# Supplementary Note: Residue changes at the interface of a minibinder and an enterococcal heme-binding protein

The most distinctive residue of this site was a tryptophan on the target, a heme-binding protein from *Enterococcus*. The C-terminal tail of an 88-residue minibinder ran past it, while the binder's strands and loops covered nearby helices and loops. No laboratory measurements were used: the structures and the binding outcomes alike were computational predictions.

Target sequence: MLLQKDNVELEKLLQLEQELQFETFDSEIAFKIAEEIKNSVSAQNLSSVGIQIYFENKVVLHYLMVGRKESPWLARKTKTVMDSGHSSLYTFYMKAVNPTFVEWEKTDEYAICGGGFPIFQNNQLKGAICVSGLDHLADHELIIAALTKLLQKG

Starting binder sequence: EKSFEELLKEFIEMLKKNGFEIKEVNKISFLENAVQIKVTYDDEEFSIQLVLYDNPLYVSDDYDESEELMKVAEEFLKKNGFKPGPQQ

Backbone model:
Amino acid sequence: MLLQKDNVELEKLLQLEQELQFETFDSEIAFKIAEEIKNSVSAQNLSSVGIQIYFENKVVLHYLMVGRKESPWLARKTKTVMDSGHSSLYTFYMKAVNPTFVEWEKTDEYAICGGGFPIFQNNQLKGAICVSGLDHLADHELIIAALTKLLQKG
Amino acid sequence: EKSFEELLKEFIEMLKKNGFEIKEVNKISFLENAVQIKVTYDDEEFSIQLVLYDNPLYVSDDYDESEELMKVAEEFLKKNGFKPGPQQ
């Protein structure tokens, strides 16, 4: 059974997946997302991150901020989003009641932690936006903040 | 029960006792109780995040960056009855 606080977080994650969808998506949009994430990290004076955006069966952006080393976590977060149909933070909370995510956590192929978020177009999974380099909750929130700003009207 | 500020102070003191120089402590603005601590050890720079998600407390870093830093973080969490955050 999920803790009450974790169930609240899961509901927020599902709402974000519904709200933060794209009418169109291409490499230019991917570049704008990456630029916003980079700028947010810099503005907070935080250490560098890596960014990977996967769309329609290819990596359309792979960007390591100055000083960021290559790591397997961007690819693992990408696979987690694509195979689950949800954010990687969703799988982190859901492993309490979903044994599939417990099994995934034991592999070197998946990342059961925040920092990956699905690209949806009309409720169809088309890709993943991933960040790695900070605490997994911070990686996740960098993505949400960038998408909220980019898709925000007002 | 210790506040986030008391936990942060204790963690910083443990880092100093284990040979780390504290360079910066920066708030992670999207999270309520979260900081990034930038340190140096043997002229190398490292970072580690201290994040409280109610209870349990999470401490995370860039895994494989420093075994010495990870050891201090693990000791801190064990001393305070917390578990580490996920590998990431």
């Amino acid at each position: 059974m999920l803790l009450q606080k974790d169930n609240v977080e899961l509901e927020k994650l599902l709402q974000l997946e519904q709200e933060l969808q794209f009418e169109t998506f291409d490499s230019e949009i991917a570049f704008k997302i990456a630029e916003e994430i980079k700028n947010s990290v810099s503005a907070q004076n935080l250490s560098s991150v890596g960014i990977q955006i996967y769309f329609e069966n290819k990596v359309v952006l792979h960007y390591l901020m100055v000083g960021r080393k290559e790591s397997p976590w961007l690819a693992r977060k990408t696979k987690t989003v694509m195979d689950s149909g949800h954010s990687s933070l969703y799988t982190f909370y859901m492993k309490a009641v979903n044994p599939t995510f417990v099994e995934w956590e034991k592999t070197d192929e998946y990342a059961i932690c925040g920092g990956g978020f699905p690209i949806f177009q009309n409720n169809q999974l088309k890709g993943a936006i991933c960040v790695s380099g900070l605490d997994h909750l911070a990686d996740h929130e960098l993505i949400i903040a960038a998408l909220t700003k980019l898709l925000q009207k007002g | 029960e210790k506040s986030f500020e008391e936990l942060l102070k204790e963690f910083i003191e443990m880092l100093k006792k284990n040979g780390f120089e504290i360079k910066e402590v920066n708030k992670i603005s999207f999270l309520e109780n979260a900081v990034q601590i930038k340190v140096t050890y043997d002229d190398e720079e490292f970072s580690i995040q201290l994040v409280l998600y109610d209870n349990p407390l999470y401490v995370s870093d860039d895994y494989d960056e420093s075994e010495e830093l990870m050891k201090v973080a693990e000791e801190f969490l064990k001393k305070n009855g917390f578990k580490p955050g996920p590998q990431q």

That tryptophan was W73. In the starting model, the binder's first two strands faced target residues N45 to S47, its third strand faced L134 and D135, and a loop between strands 1 and 2 lay against the helix containing E141 and L142. Each mutant below was compared with the reference, meaning the best design so far, which was at first the starting binder.

## The N45 edge and the D135 loop

Affinity for the target following E to Q at position 24 and K to P at position 38, with the starting binder as reference, was predicted to decrease greatly. E24, on strand 1, had hydrogen-bonded to target N45, and the side chain of K38, on strand 2, had bonded to N45's backbone. Neither Q24 nor P38 kept a steady contact. Proline's side chain cannot hydrogen-bond, which probably explains the loss at position 38, but the two mutations were not separated. The reference was unchanged.

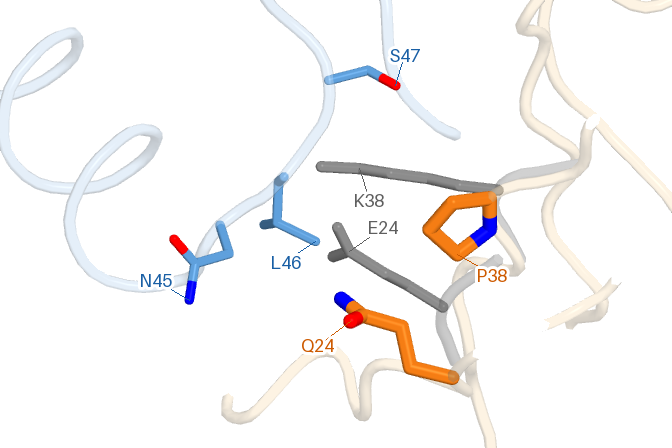
Close-up of E24Q and K38P near target residues N45, L46 and S47, with the old side chains in gray, the new ones in orange and the target in blue. Here and below, any dashes link polar atoms that lie close in one sampled model; the text counts only contacts that most of the models share.

It was the Q to M mutant at position 49 whose binding was assessed next, and that binding was predicted to be weaker than the reference's. Q49, on strand 3, had touched target L134 while its side chain hydrogen-bonded to the backbone of D135. M49 rested against both residues but lost the bond. Methionine's nonpolar side chain probably could not replace that polar contact. The starting binder remained the reference.

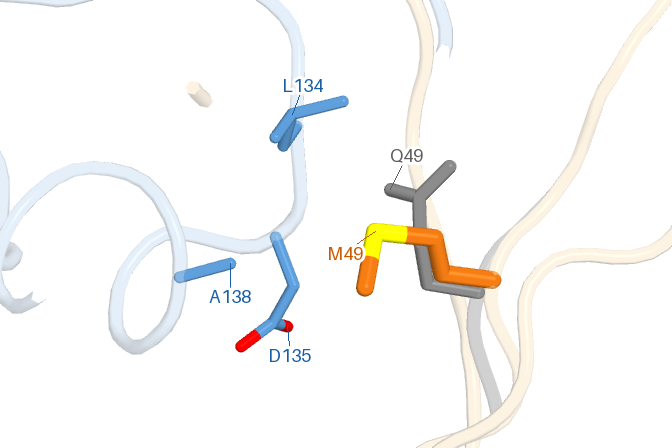
Close-up of Q49M near target residues L134, D135 and A138.

## The C-terminal tail

Swapping in S for Q at position 88 left the mutant, by prediction, about as good a binder as the reference. Q88, the final residue, had bonded through its own backbone to target W73 and through its side chain to the backbone of H136. S88 formed a different set: backbone bonds to K77 and S132, a side-chain bond to the backbone of L134, and contact with C113 and H136. The new polar contacts may have compensated for the old ones. The mutation was not carried forward.

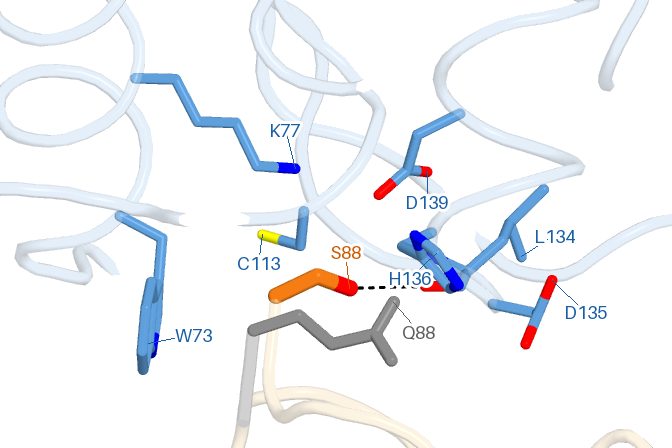
Close-up of Q88S near target residues W73, K77, C113, L134, D135, H136 and D139.

N to G at position 55 together with Q to H at position 88 was worth a look, because the pair was predicted to impair binding. Residue 55, in a loop, made only marginal contact with target K5 before and after. H88 gave up the W73 bond for a backbone bond to S132, and its side chain bonded to the backbone of L134 while lying against L134, D135 and H136. These contacts do not clearly explain the decline, and neither mutation can be blamed alone. The reference stayed as it was.

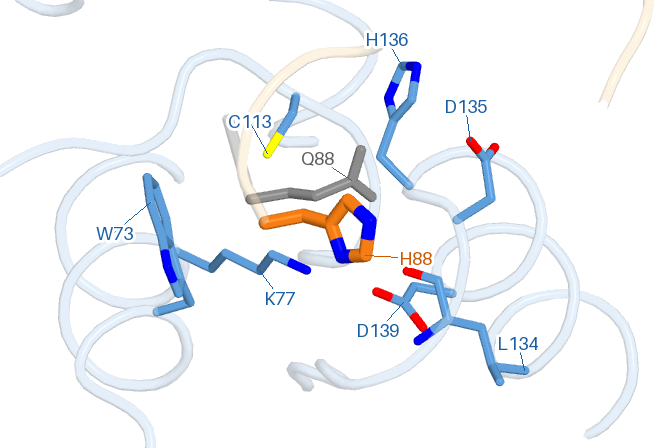
Close-up of Q88H, from the mutant that also carried N55G, near target residues W73, K77, C113, L134, D135, H136 and D139.

Two changes were then made together: I to L at position 28 and Q to I at position 88. The predicted outcome for binding was a large decline. L28, in the loop after strand 1, still touched target L46 as I28 had. I88 lost both hydrogen bonds of Q88 and kept contact only with G133. An aliphatic side chain cannot make polar contacts, a plausible contributor, though the pairing leaves the cause open. Neither mutation was retained.

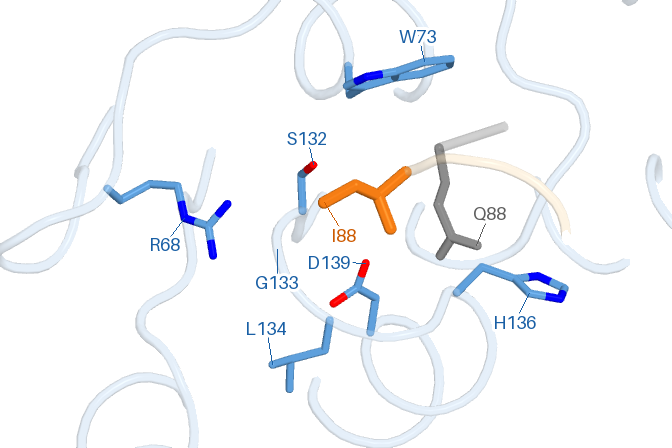
Close-up of Q88I, from the mutant that also carried I28L, near target residues R68, W73, S132, G133, L134, H136 and D139.

## The loop facing Q44 and E141, and strand 2

Affinity for the target following S to K at position 29 and F to L at position 30, with the starting binder as reference, was predicted to increase. Both residues sat in the loop between strands 1 and 2. K29 kept the backbone hydrogen bond to target Q44 but exchanged S29's side-chain bond for packing against the same residue. L30 stayed against E141 and L142, without F30's contact with A145. The listed contacts do not account for the gain, which belongs to the pair. Both mutations were carried forward in a new reference.

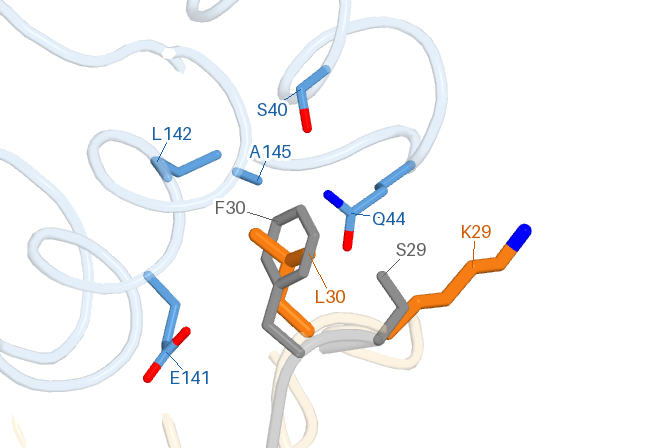
Close-up of S29K and F30L near target residues S40, Q44, E141, L142 and A145.

It was the Q to R mutant at position 36 whose binding was assessed next, and that binding was predicted to be far weaker than the reference's. Q36, on strand 2, had lain against target L46 and S47, its side chain bonding to S47 and to that residue's backbone. With R36, the model no longer placed the binder reliably, so no replacement contacts can be described. Arginine's greater size and positive charge probably suited this spot poorly. The reference kept Q36.

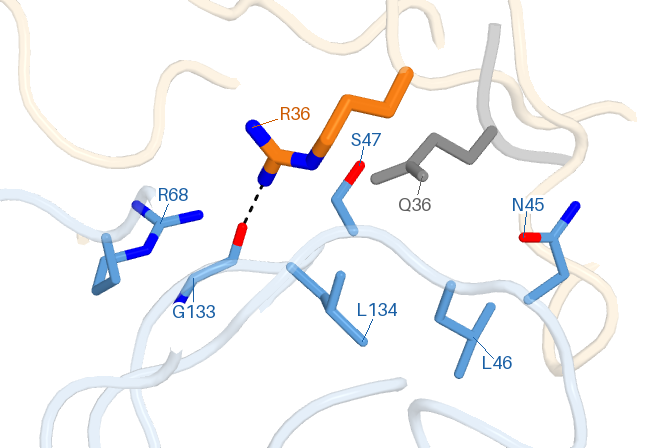
Close-up of Q36R near target residues N45, L46, S47, R68, G133 and L134.

## The K5 corner, strand 3 and the outer helix

Swapping in D for P at position 56 left the mutant, by prediction, a stronger binder than the reference. P56, at the start of strand 4, had made no steady contact with the target. D56 formed a salt bridge with target K5, and the backbone of neighboring D54 gained a hydrogen bond to the same lysine. S60 lost its contact with D135. The attraction between opposite charges was the likeliest source of the gain. D56 was carried forward, giving a new reference.

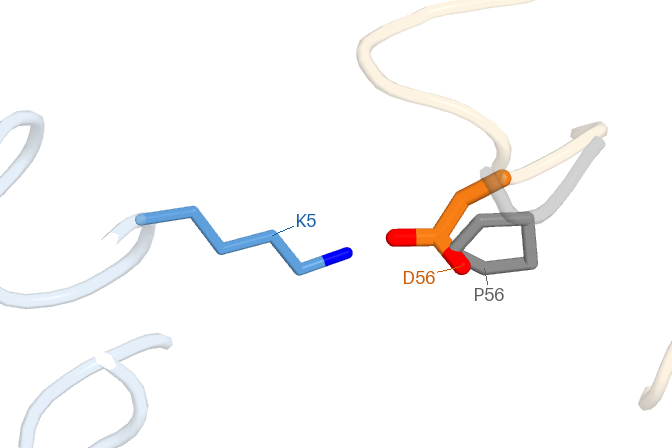
Close-up of P56D near target residue K5.

Q to V at position 49 together with Q to T at position 87 was worth a look, because the pair was predicted to impair binding. V49 touched target L134 and D135 but lost Q49's side-chain bond to the backbone of D135. In the tail, T87 remained against W73 as Q87 had. The missing polar contact at position 49 may have contributed, although the mutations were not tested apart. The reference was unchanged.

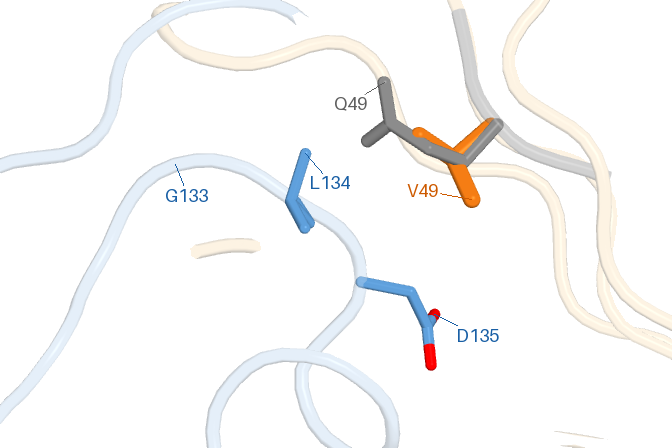
Close-up of Q49V, from the mutant that also carried Q87T, near target residues G133, L134 and D135.

A single change was made on the binder's second helix: E to K at position 74. The predicted outcome for binding was essentially no change. Neither E74 nor K74 made a steady contact with the target, so even a reversal of charge probably had little to act on. Q88 gained a backbone hydrogen bond to W73 in this model, with no clear benefit. The mutation was not carried forward.

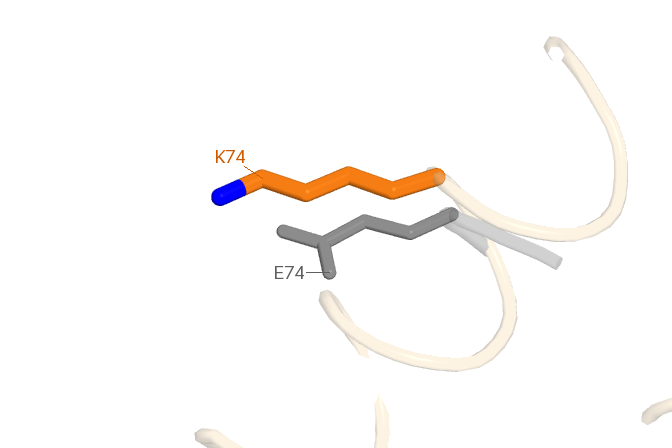
Close-up of E74K, with no target residue close enough to be drawn.

## Position 30 and the acidic residues of the target

Affinity for the target following L to M at position 30, with the D56-bearing design as reference, was predicted to be maintained. In that reference, L30 touched target E141, L142 and A145. M30 kept the first two contacts and lost the third. Both side chains are nonpolar and similar in size, which probably made them interchangeable here. L30 stayed in the reference.

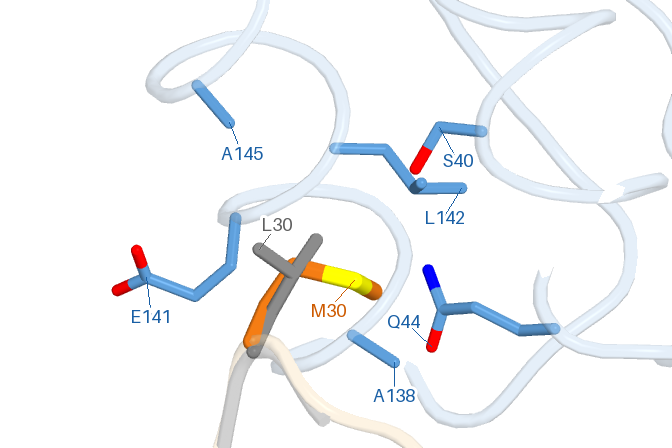
Close-up of L30M near target residues S40, Q44, A138, E141, L142 and A145.

It was the Y to R mutant at position 53 whose binding was assessed next, and that binding was predicted to be about on par with the reference's. Y53, on strand 3, had hydrogen-bonded to target E9 and lain against E9 and L137. R53 kept the L137 contact and formed salt bridges with E9 and E141. The new charge pairing may have offset the loss of the tyrosine's contacts. The reference retained Y53.

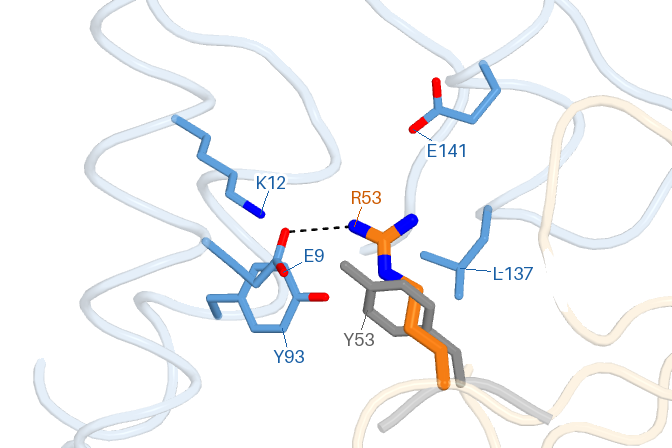
Close-up of Y53R near target residues E9, K12, Y93, L137 and E141.

Swapping in N for D at position 54 left the mutant, by prediction, a stronger binder than the reference. D54, in the loop after strand 3, had contacted target K5 and bonded to it through its backbone, but its negative charge lay close to that of E9. N54 kept the backbone bond and added a hydrogen bond to E9. Relief of the like-charge repulsion probably helped, even though D56 now lay near target D6. N54 was carried forward, setting a new reference.

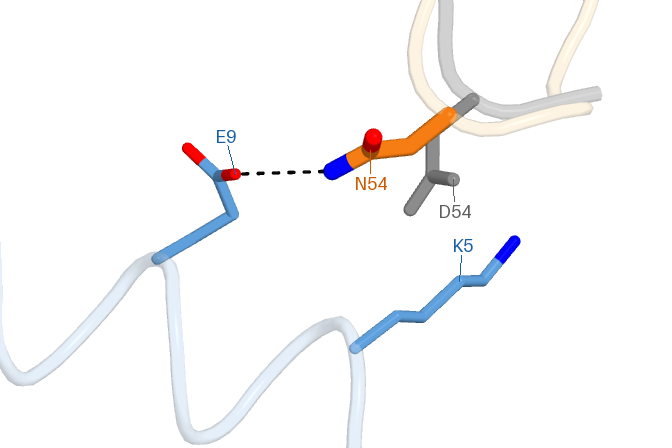
Close-up of D54N near target residues K5 and E9.

## The L46 to A138 surface and the K69 side

I to T at position 28 together with L to K at position 31 was worth a look, because the pair was predicted to impair binding severely. Both residues lay in the loop between strands 1 and 2: I28 against target L46 and A138, L31 against L137, A138 and E141. The mutant had no reliable predicted placement on the target. Replacing two nonpolar side chains with polar ones probably weakened this greasy patch, but their separate effects are unknown. The reference kept both originals.

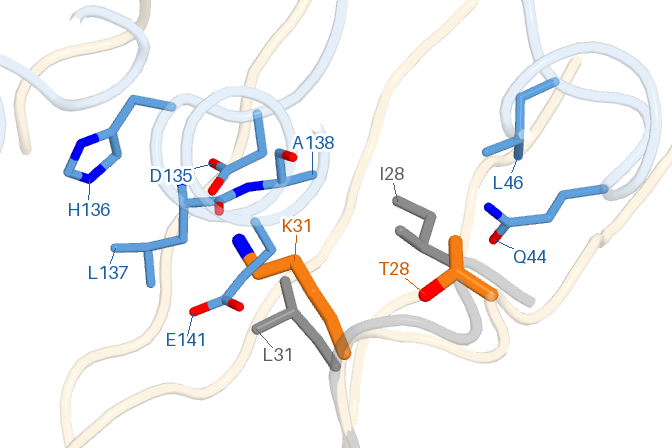
Close-up of I28T and L31K, laid onto the earlier design's pose, near target residues Q44, L46, D135, H136, L137, A138 and E141.

A further change was made to the binder, in the loop after strand 4: E to V at position 65. The predicted outcome for binding was about no change. E65 had formed a salt bridge with target K69, whereas V65 made no steady contact, and the backbone bond from Q88 to W73 was also absent. The salt bridge therefore probably contributed little overall. The reference retained E65.

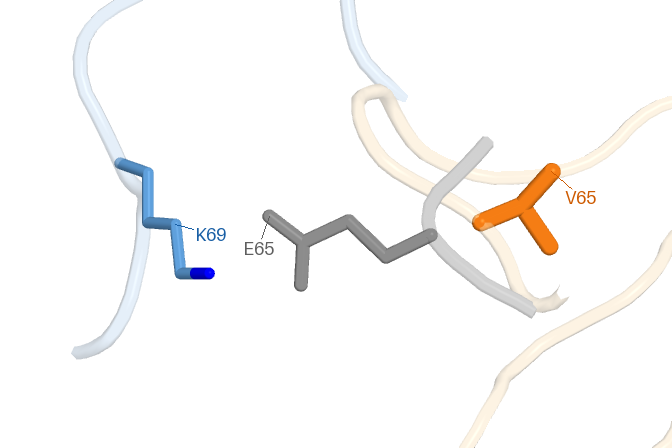
Close-up of E65V near target residue K69.

## The resulting design

The best design overall carried S to K at 29, F to L at 30, P to D at 56 and D to N at 54. Its binding was predicted to be far stronger than the starting binder's.

Final binder sequence: EKSFEELLKEFIEMLKKNGFEIKEVNKIKLLENAVQIKVTYDDEEFSIQLVLYNNDLYVSDDYDESEELMKVAEEFLKKNGFKPGPQQ

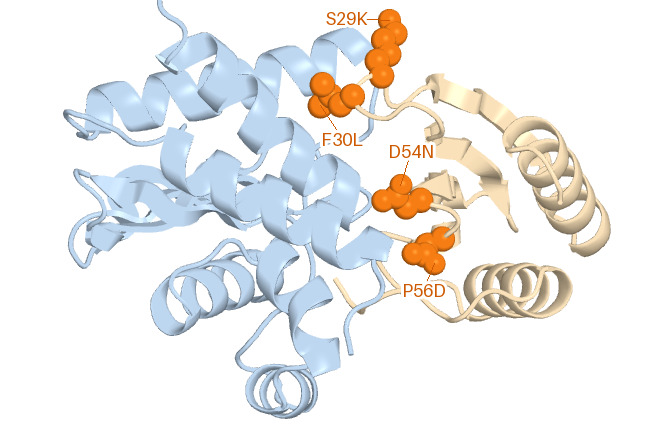
The whole final complex, with the target in pale blue, the binder in pale orange and the side chains that differ from the start shown as orange spheres.

## What this target wants from a binder

The predictions favored polar side chains along the strands. Q36 should stay, since arginine there was strongly disfavored. Glutamine at 49 could bond to the backbone of D135; methionine alone was worse, and valine was worse within a pair. E24 and K38 both served N45, but were only changed together.

The loop between strands 1 and 2 favored nonpolar side chains facing L46 and the L137 to L142 stretch. Leucine and methionine were equivalent at 30, while polar replacements at 28 and 31 were strongly disfavored as a pair. Lysine at 29 was favored only in company with L30.

Near K5, an acid at 56 was favored, while neutral asparagine suited 54, beside E9. An added negative charge should therefore face K5 and avoid the target's own acids.

Some positions were permissive: tyrosine or arginine served at 53, valine was tolerated at 65, and position 74 lay outside the interface. In the tail, serine was tolerated at 88, while histidine and isoleucine appeared only in weaker pairs, so their own effects remain uncertain.